The starting design was a 114-residue nanobody set against a nuclear transport factor 2 family protein from Nocardia terpenica. All structures and binding effects here were computed, with no experimental measurements involved. Numbering runs sequentially along each chain, not by an antibody scheme.

Target sequence: MNTPLESPFTATLDIKDLLEDYFDVLYFHDLTLFDHVFHPAAVVYTVQDGVVAMRSADEYRQVLQSRRSPSSVRADRDDVILSIELLSPESATARTRVCLFGVFVEEYLTVLLTGGRWTVMTKLYHPCRGVYDPKFAATG

Starting nanobody: QVQLVESGGGLVQVGGSLRLSCVVSGSSFSISFVGWYRQAPGKRREMVADIAPDGYTDYAGSVKGRFTISRDNAKKTSYLQMNNVKPEDTGVYYCRLDFMLPYWGQGTQVTVSS

In silico complex, binder last:
């Protein structure tokens, strides 16, 4: 019943589960869940006012710990998985978009499977206020 | 490259009012938390108020109901309206921009006199 290799279909489903937990970390600032979602060696980075701003997993955890969570003010959620692209059975990229305190954030994540568990290894993000591109929104 | 400049400090009588301003240079203002902190001589710097990018506010218990934080994203400015000031409000007031990298202003002195 249990196999050591994940099919592309199973890997995609497992990564999707990881990303749902990742969204919960951002919404609730659940630090126990953070430790499950982020690899200890993970790096988070962006460009802030023309310079690279970078934090280790520990430093980013401290940012979430010190800051009010969106859940504490009952902020609206708008979590979207835009794509999951496998590089190998043990590595992938994901594009996501979230809304945090009225700021839309587009994200590129790299995720790795080690020890039977998918974790986020890098997060590159770009925040912008108030507008997202409707081309990426789901339509009915 | 980001600069925060506080202004509006000075001498104010107990029970009076004062409005502080923090003008921020840089593109990260509208996506950042803005905070006001204060430090009296010989004491730790303490949070007074902060305001989220979308306008949600939080206050220290000692100033709740007396101080109001606000922001104007178009002007890249945060305000701290200080009403009914007390001697304990005396100190240097600092503006903080909180995004990935935090930035601090140089501070503005507020002195409450009896």
């Amino acid at each position: 019943m249990n196999t050591p290799l994940e099919s592309p279909f199973t890997a995609t489903l497992d990564i999707k589960d990881l990303l749902e937990d990742y969204f919960d970390v951002l919404y609730f600032h659940d630090l126990t869940l953070f430790d499950h979602v982020f690899h200890p060696a993970a790096v988070v980075y962006t460009v802030q006012d023309g310079v690279v701003a970078m934090r280790s997993a520990d430093e980013y955890r401290q940012v979430l710990q010190s800051r009010r969570s969106p859940s504490s003010v009952r902020a609206d959620r708008d979590d979207v998985i835009l794509s999951i692209e496998l590089l190998s059975p043990e590595s992938a990229t994901a594009r996501t978009r979230v809304c945090l305190f009225g700021v839309f954030v587009e994200e590129y994540l790299t995720v790795l499977l080690t020890g039977g568990r998918w974790t986020v290894m890098t997060k590159l993000y770009h925040p912008c206020r108030g507008v997202y591109d409707p081309k990426f929104a789901a339509t009915g | 490259q980001v600069q925060l400049v506080e202004s509006g400090g000075g001498l104010v009588q107990v029970g009076g009012s004062l409005r502080l301003s923090c003008v921020v240079s840089g593109s990260s203002f509208s996506i950042s938390f803005v905070g006001w902190y204060r430090q009296a001589p010989g004491k730790r710097r303490e949070m007074v108020a902060d305001i989220a990018p979308d306008g949600y506010t939080d206050y220290a218990g000692s100033v709740k109901g007396r101080f109001t934080i606000s922001r104007d994203n178009a002007k890249k400015t945060s305000y701290l309206q200080m009403n009914n000031v007390k001697p304990e409000d005396t100190g240097v007031y600092y503006c903080r921009l909180d995004f990935m990298l935090p930035y601090w202003g140089q501070g503005t002195q507020v002195t409450v006199s009896s």

The binder's CDR3 lay across the target's strands, with F99 and M100 against a surface including target T46, Q48 and Y125. CDR1 reached target D49, V103 and P127, while CDR2 met the loop carrying target F101. Binder D50 and D98 formed salt bridges with target R68 and R67, respectively.

Round 1 tried P53W in CDR2, where the proline rested on target V103 and its backbone hydrogen-bonded to target R129. The P53W form was predicted to grip the target less tightly. It could not be placed reliably, so any explanation is tentative, but tryptophan may be too bulky here, and proline may help shape the turn.

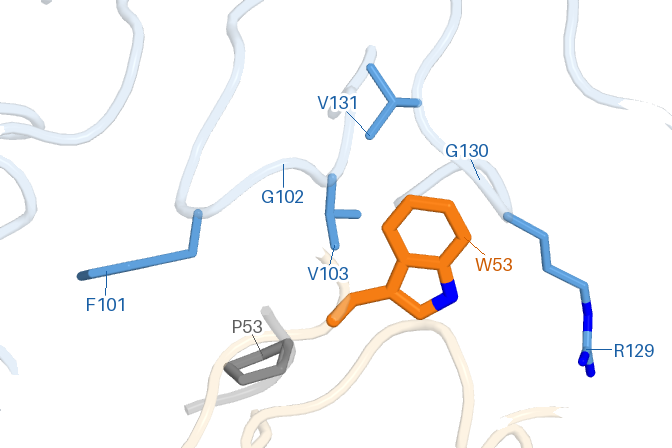
P53W near target F101, V103 and R129, with the old side chain gray, the new one orange and target residues blue. Dashes in these pictures mark polar contacts in a single prediction; the text counts only contacts that most of the models share.

Round 2 combined D54T, T57V and Y103N. Binder D54 lay against target F101 with a backbone-to-backbone hydrogen bond, T57 grazed target R68, and Y103 leaned on target Q48. The predicted effect was much weaker binding. No dependable pose emerged, and the loss could not be pinned on any one substitution.

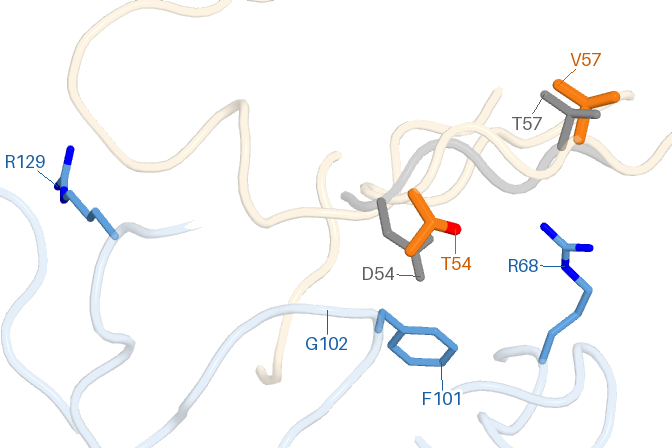
D54T and T57V with target R68, F101, G102 and R129.

Round 3 tested F99W in CDR3. The phenylalanine touched target T46, Q48, Y125 and P127, and its backbone bonded to target R67. The variant was expected to bind about as avidly as the working design, still the starting sequence. Tryptophan kept these contacts except T46. Nearby, target D49 lost its bonds to the backbone of binder S27 and S28 but gained one to binder Y103. The site apparently accepted a larger ring without rewarding it.

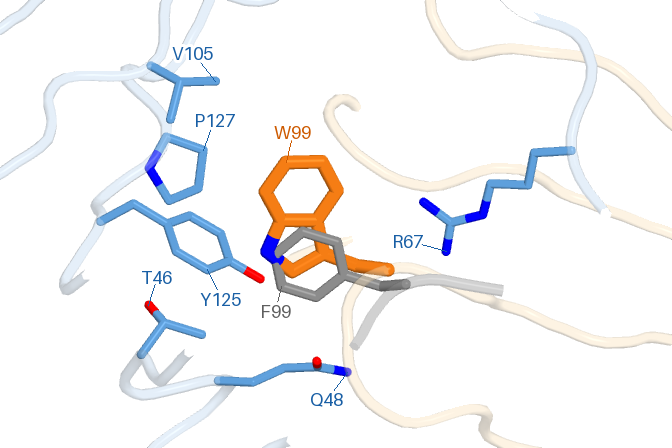
F99W among target T46, Q48, R67, Y125 and P127.

Round 4 introduced D54N, T57G and Y103V, at the binder positions facing target F101, R68 and Q48. Carrying these, the nanobody was predicted to be no different a binder from the working design. Asparagine preserved both contacts with target F101, glycine and valine only brushed their partners, and binder P53 lost its bond to target R129. These positions could evidently change together, so the particular residues chosen in round 2 were probably the trouble.

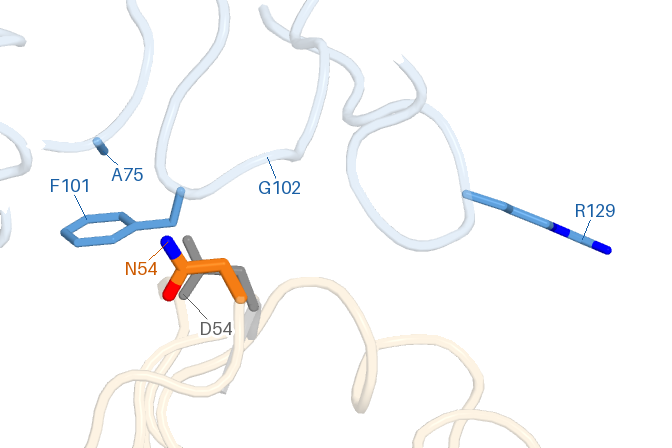
D54N beside target A75, F101, G102 and R129.

Round 5 made L101Y in CDR3, where leucine sat on target A53 and bonded through its backbone to target Q48. In the predictions, the variant performed on par with the working design. Tyrosine kept those contacts, reached target M54 and R55, and hydrogen-bonded to the M54 backbone. Binder Y103 gained a bond to target D49 while S27 and S28 lost bonds to it, which may have offset the gain.

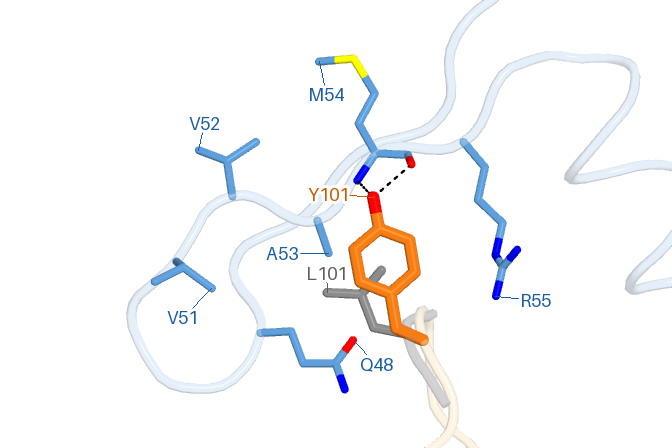
L101Y alongside target Q48, A53, M54 and R55.

Round 6 brought S28G, D50S and D98Y. Binder S28 hydrogen-bonded to target D49, and the aspartates paired with target R68 and R67. The modelled interaction suffered badly, and no trustworthy pose was found. Removing both acids that faced the arginines is a plausible cause, though the glycine or the bulky tyrosine could have contributed.

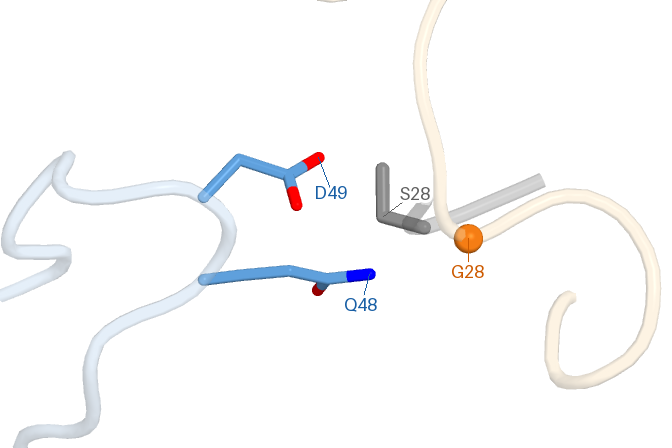
S28G next to target Q48 and D49.

Round 7 tried D50E, F99Y and P102A. Binder D50 paired with target R68, F99 sat among target T46, Q48, Y125 and P127, and P102 skimmed target R55. This form was predicted to grip just as tightly. Neither E50 nor A102 held a steady contact, and Y99 kept only target Q48 and Y125. However, binder D58 took over the salt bridge to R68 and S28 engaged target Q48, perhaps compensating.

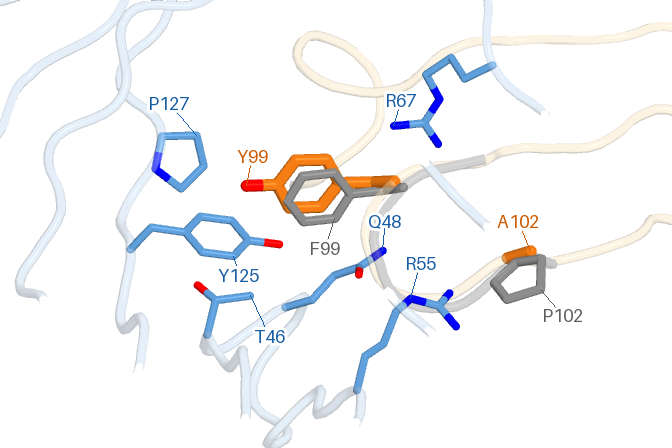
F99Y and P102A with target T46, Q48, R55, R67, Y125 and P127.

Round 8 combined Y56N, D58W and D98E. Binder Y56 touched target V73 and bonded through its backbone to target R68, D58 lay against R68, and D98 paired with target R67. The predicted effect was stronger binding, and this became the working design. N56 still touched V73, W58 spread over target R68, V73 and F101, and E98 bridged to target R55 as well as R67. Binder Y103 also gained hydrogen bonds to target Q48 and D49. An indole suits a patch of nonpolar groups and arginine, and glutamate reaches farther than aspartate, but no substitution was isolated.

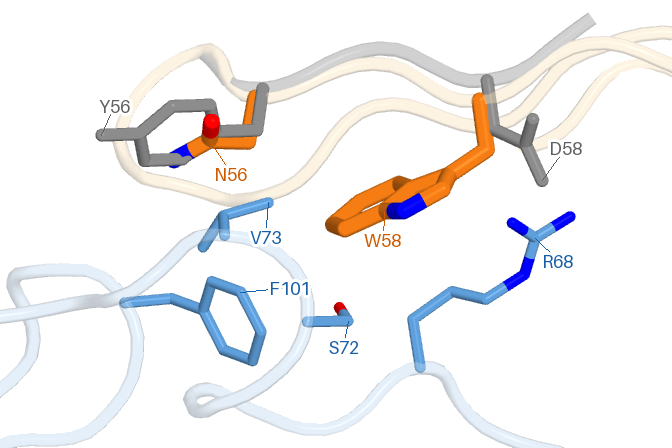
Y56N and D58W beside target R68, S72, V73 and F101.

Round 9 introduced G26T, I31S and P53Y. Binder G26 was marginally in contact with target D49, I31 covered target V103 and P127, and P53 met V103 and R129. The variant was expected to bind far less avidly than the working design. Its placement was uncertain. A large aromatic replacing proline echoed round 1, and serine would cover a hydrophobic patch poorly, so either may have mattered.

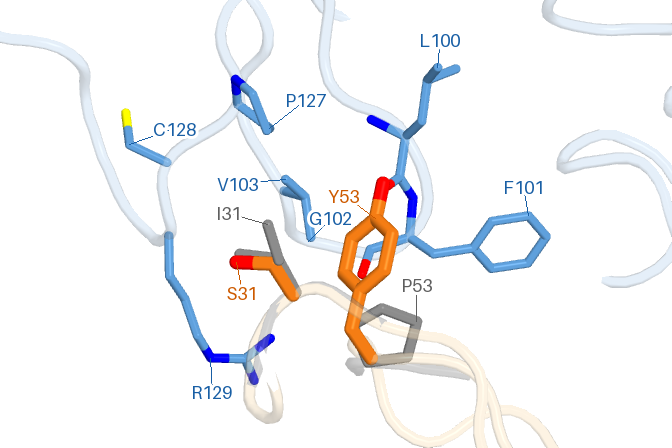
P53Y and I31S, laid onto the earlier design's pose, near target F101, V103, P127 and R129.

Round 10 tested L101I, replacing the leucine that rested on target A53 and bonded to target Q48. Carrying it, the nanobody was predicted to be a stronger binder, and the substitution was kept. Isoleucine retained both contacts and also packed against Q48, while binder E98 gave up its bridge to target R55 and settled against target R67. Since tyrosine had brought no gain earlier, a compact branched shape may matter more here than reach.

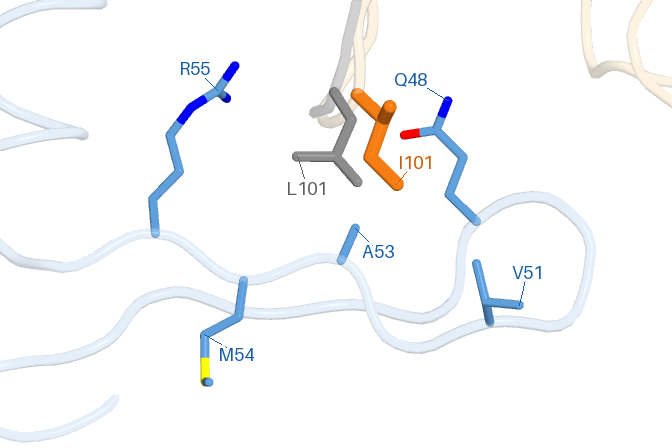
L101I with target Q48, V51, A53 and R55.

Round 11 made F33E in CDR1, where the ring lay against target F101. The variant was predicted to perform far worse than the working design. Glutamate found no stable partner, and neighboring binder residues lost contacts with target C128 and R129. Most likely, a charged group could not replace the nonpolar contact between the rings.

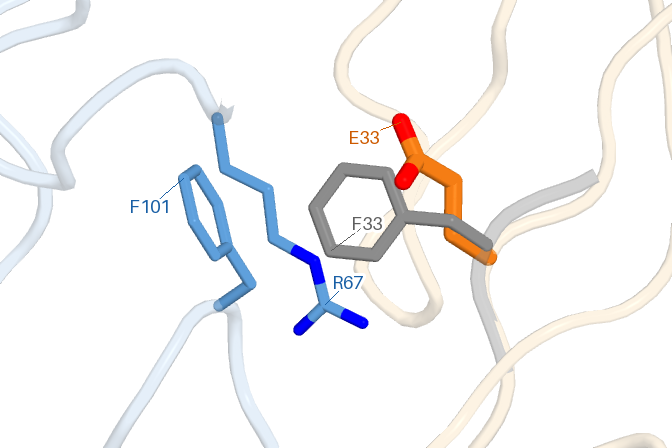
F33E near target R67 and F101.

Round 12 tried D54E, at the CDR2 residue that packed against and backbone-bonded to target F101. The computed interaction suffered. Glutamate kept both contacts, and the only loss was binder E98's packing on target R67. The contacts do not really explain this result.

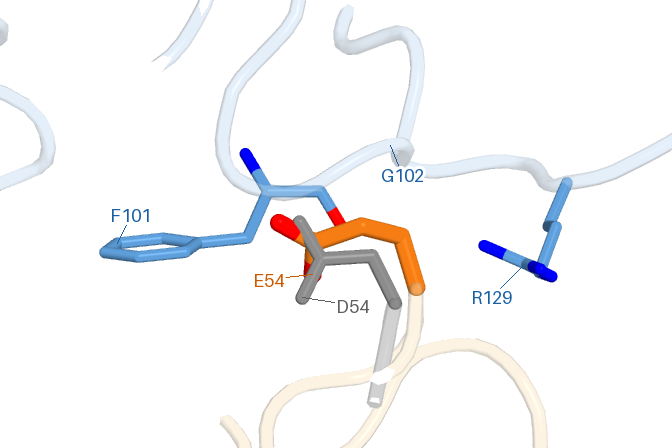
D54E beside target F101, G102 and R129.

Round 13 combined I31F, F99W and M100F. Binder I31 touched target V103, P127 and C128, and F99 touched target Q48, Y125 and P127. Binder M100 lay on target V44, A53, R55 and Y125, with backbone bonds to Q48 and R55. This form was predicted to grip more tightly and became the working design. F31 stayed on V103 and P127, while W99 met target T46, Q48, H126 and P127 and bonded through its backbone to target R67. F100 kept methionine's contacts and added target T46 and M54. Larger rings plausibly filled the strand surface better. F99W alone had been neutral in an earlier background, so the gain may have come from the other substitutions or the combination.

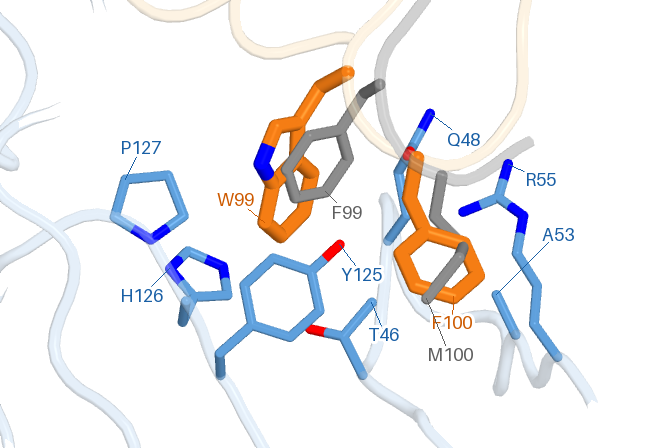
M100F and F99W against target T46, Q48, A53, R55, Y125, H126 and P127.

Round 14 brought G26K, F100Y and Y103F. Binder G26 brushed target D49, F100 covered the strand surface from target V44 to Y125, and Y103 hydrogen-bonded to target Q48 and D49. The expected effect was weaker binding. K26 reached D49, and Y100 traded packing on V44 for hydrogen bonds to the target backbone at V44 and R55. F103 still touched Q48 but lost its hydrogen bonds. Removing that hydroxyl, or adding one at a largely nonpolar site, may have been the cost.

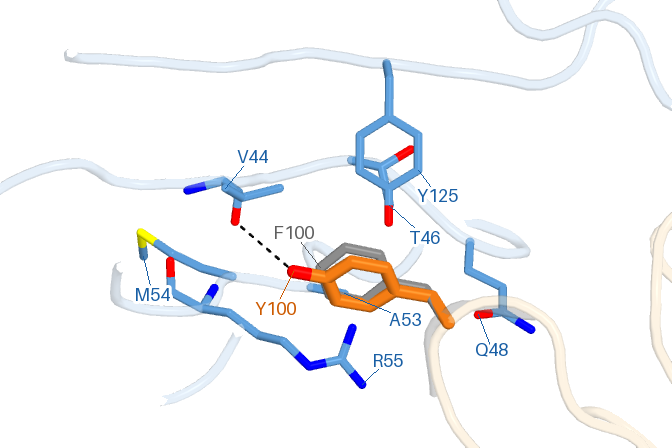
F100Y among target V44, T46, A53, M54, R55 and Y125.

Round 15 tested W58Y, W99S and F100I. Binder W58 covered target R68, V73 and F101, while W99 and F100 lay across the target's strands. The variant was expected to bind far less avidly than the working design. The pose shifted, and Y58 merely grazed R68. S99 hydrogen-bonded to target Q48 and R55 but lost the ring's packing, and I100 no longer reached target V44 or M54. Shrinking these side chains together probably uncovered too much surface.

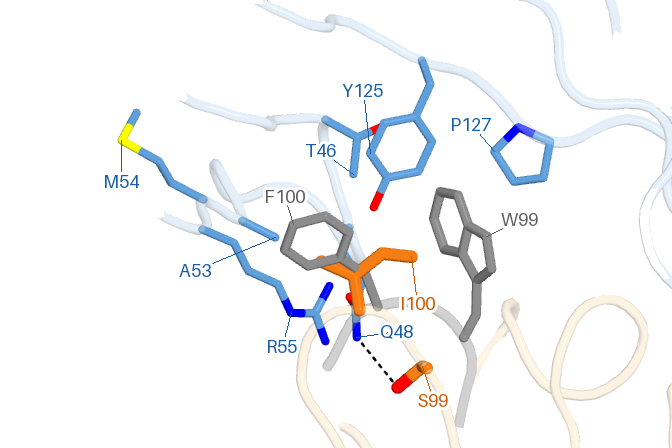
F100I and W99S with target T46, Q48, A53, R55, Y125 and P127.

Round 16 made D54N alone. The aspartate now touched target F136 as well as packing against and bonding to target F101. Carrying D54N, the nanobody was predicted to be no different a binder, and the working design stood. Asparagine lost F136 but kept the F101 contacts. Alongside round 12, this suggests that side-chain length matters more here than charge.

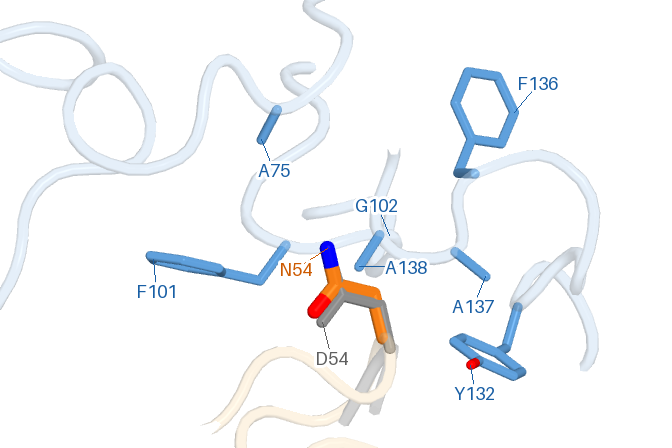
D54N near target F101, G102 and F136.

The best design overall came from round 13 and carried I31F, Y56N, D58W, D98E, F99W, M100F and L101I. It was predicted to bind far better than the start, with a confidently modelled interface.

Best design: QVQLVESGGGLVQVGGSLRLSCVVSGSSFSFSFVGWYRQAPGKRREMVADIAPDGNTWYAGSVKGRFTISRDNAKKTSYLQMNNVKPEDTGVYYCRLEWFIPYWGQGTQVTVSS

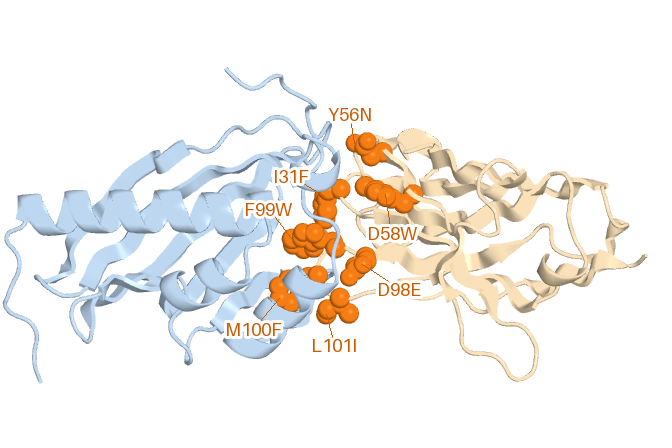
The final complex, with the target pale blue, the binder pale orange and side chains that differ from the start as orange spheres.

For this target, the predictions favor large aromatics at binder positions 99 and 100 over the strands, followed by a compact isoleucine at 101, with the CDR3 backbone bonded to target Q48, R55 and R67. They favor phenylalanine at binder 33 against target F101, and proline at 53 and a short aspartate or asparagine at 54. The best models also had tryptophan at 58, a hydrophobe at 31, tyrosine at 103 and acids facing target R67 and R68, although those positions only ever changed in combination. The predictions argue against a negative charge at 33, bulky rings at 53, glutamate at 54, removing both arginine-facing acids together, and shrinking the aromatics at 58, 99 and 100 at once.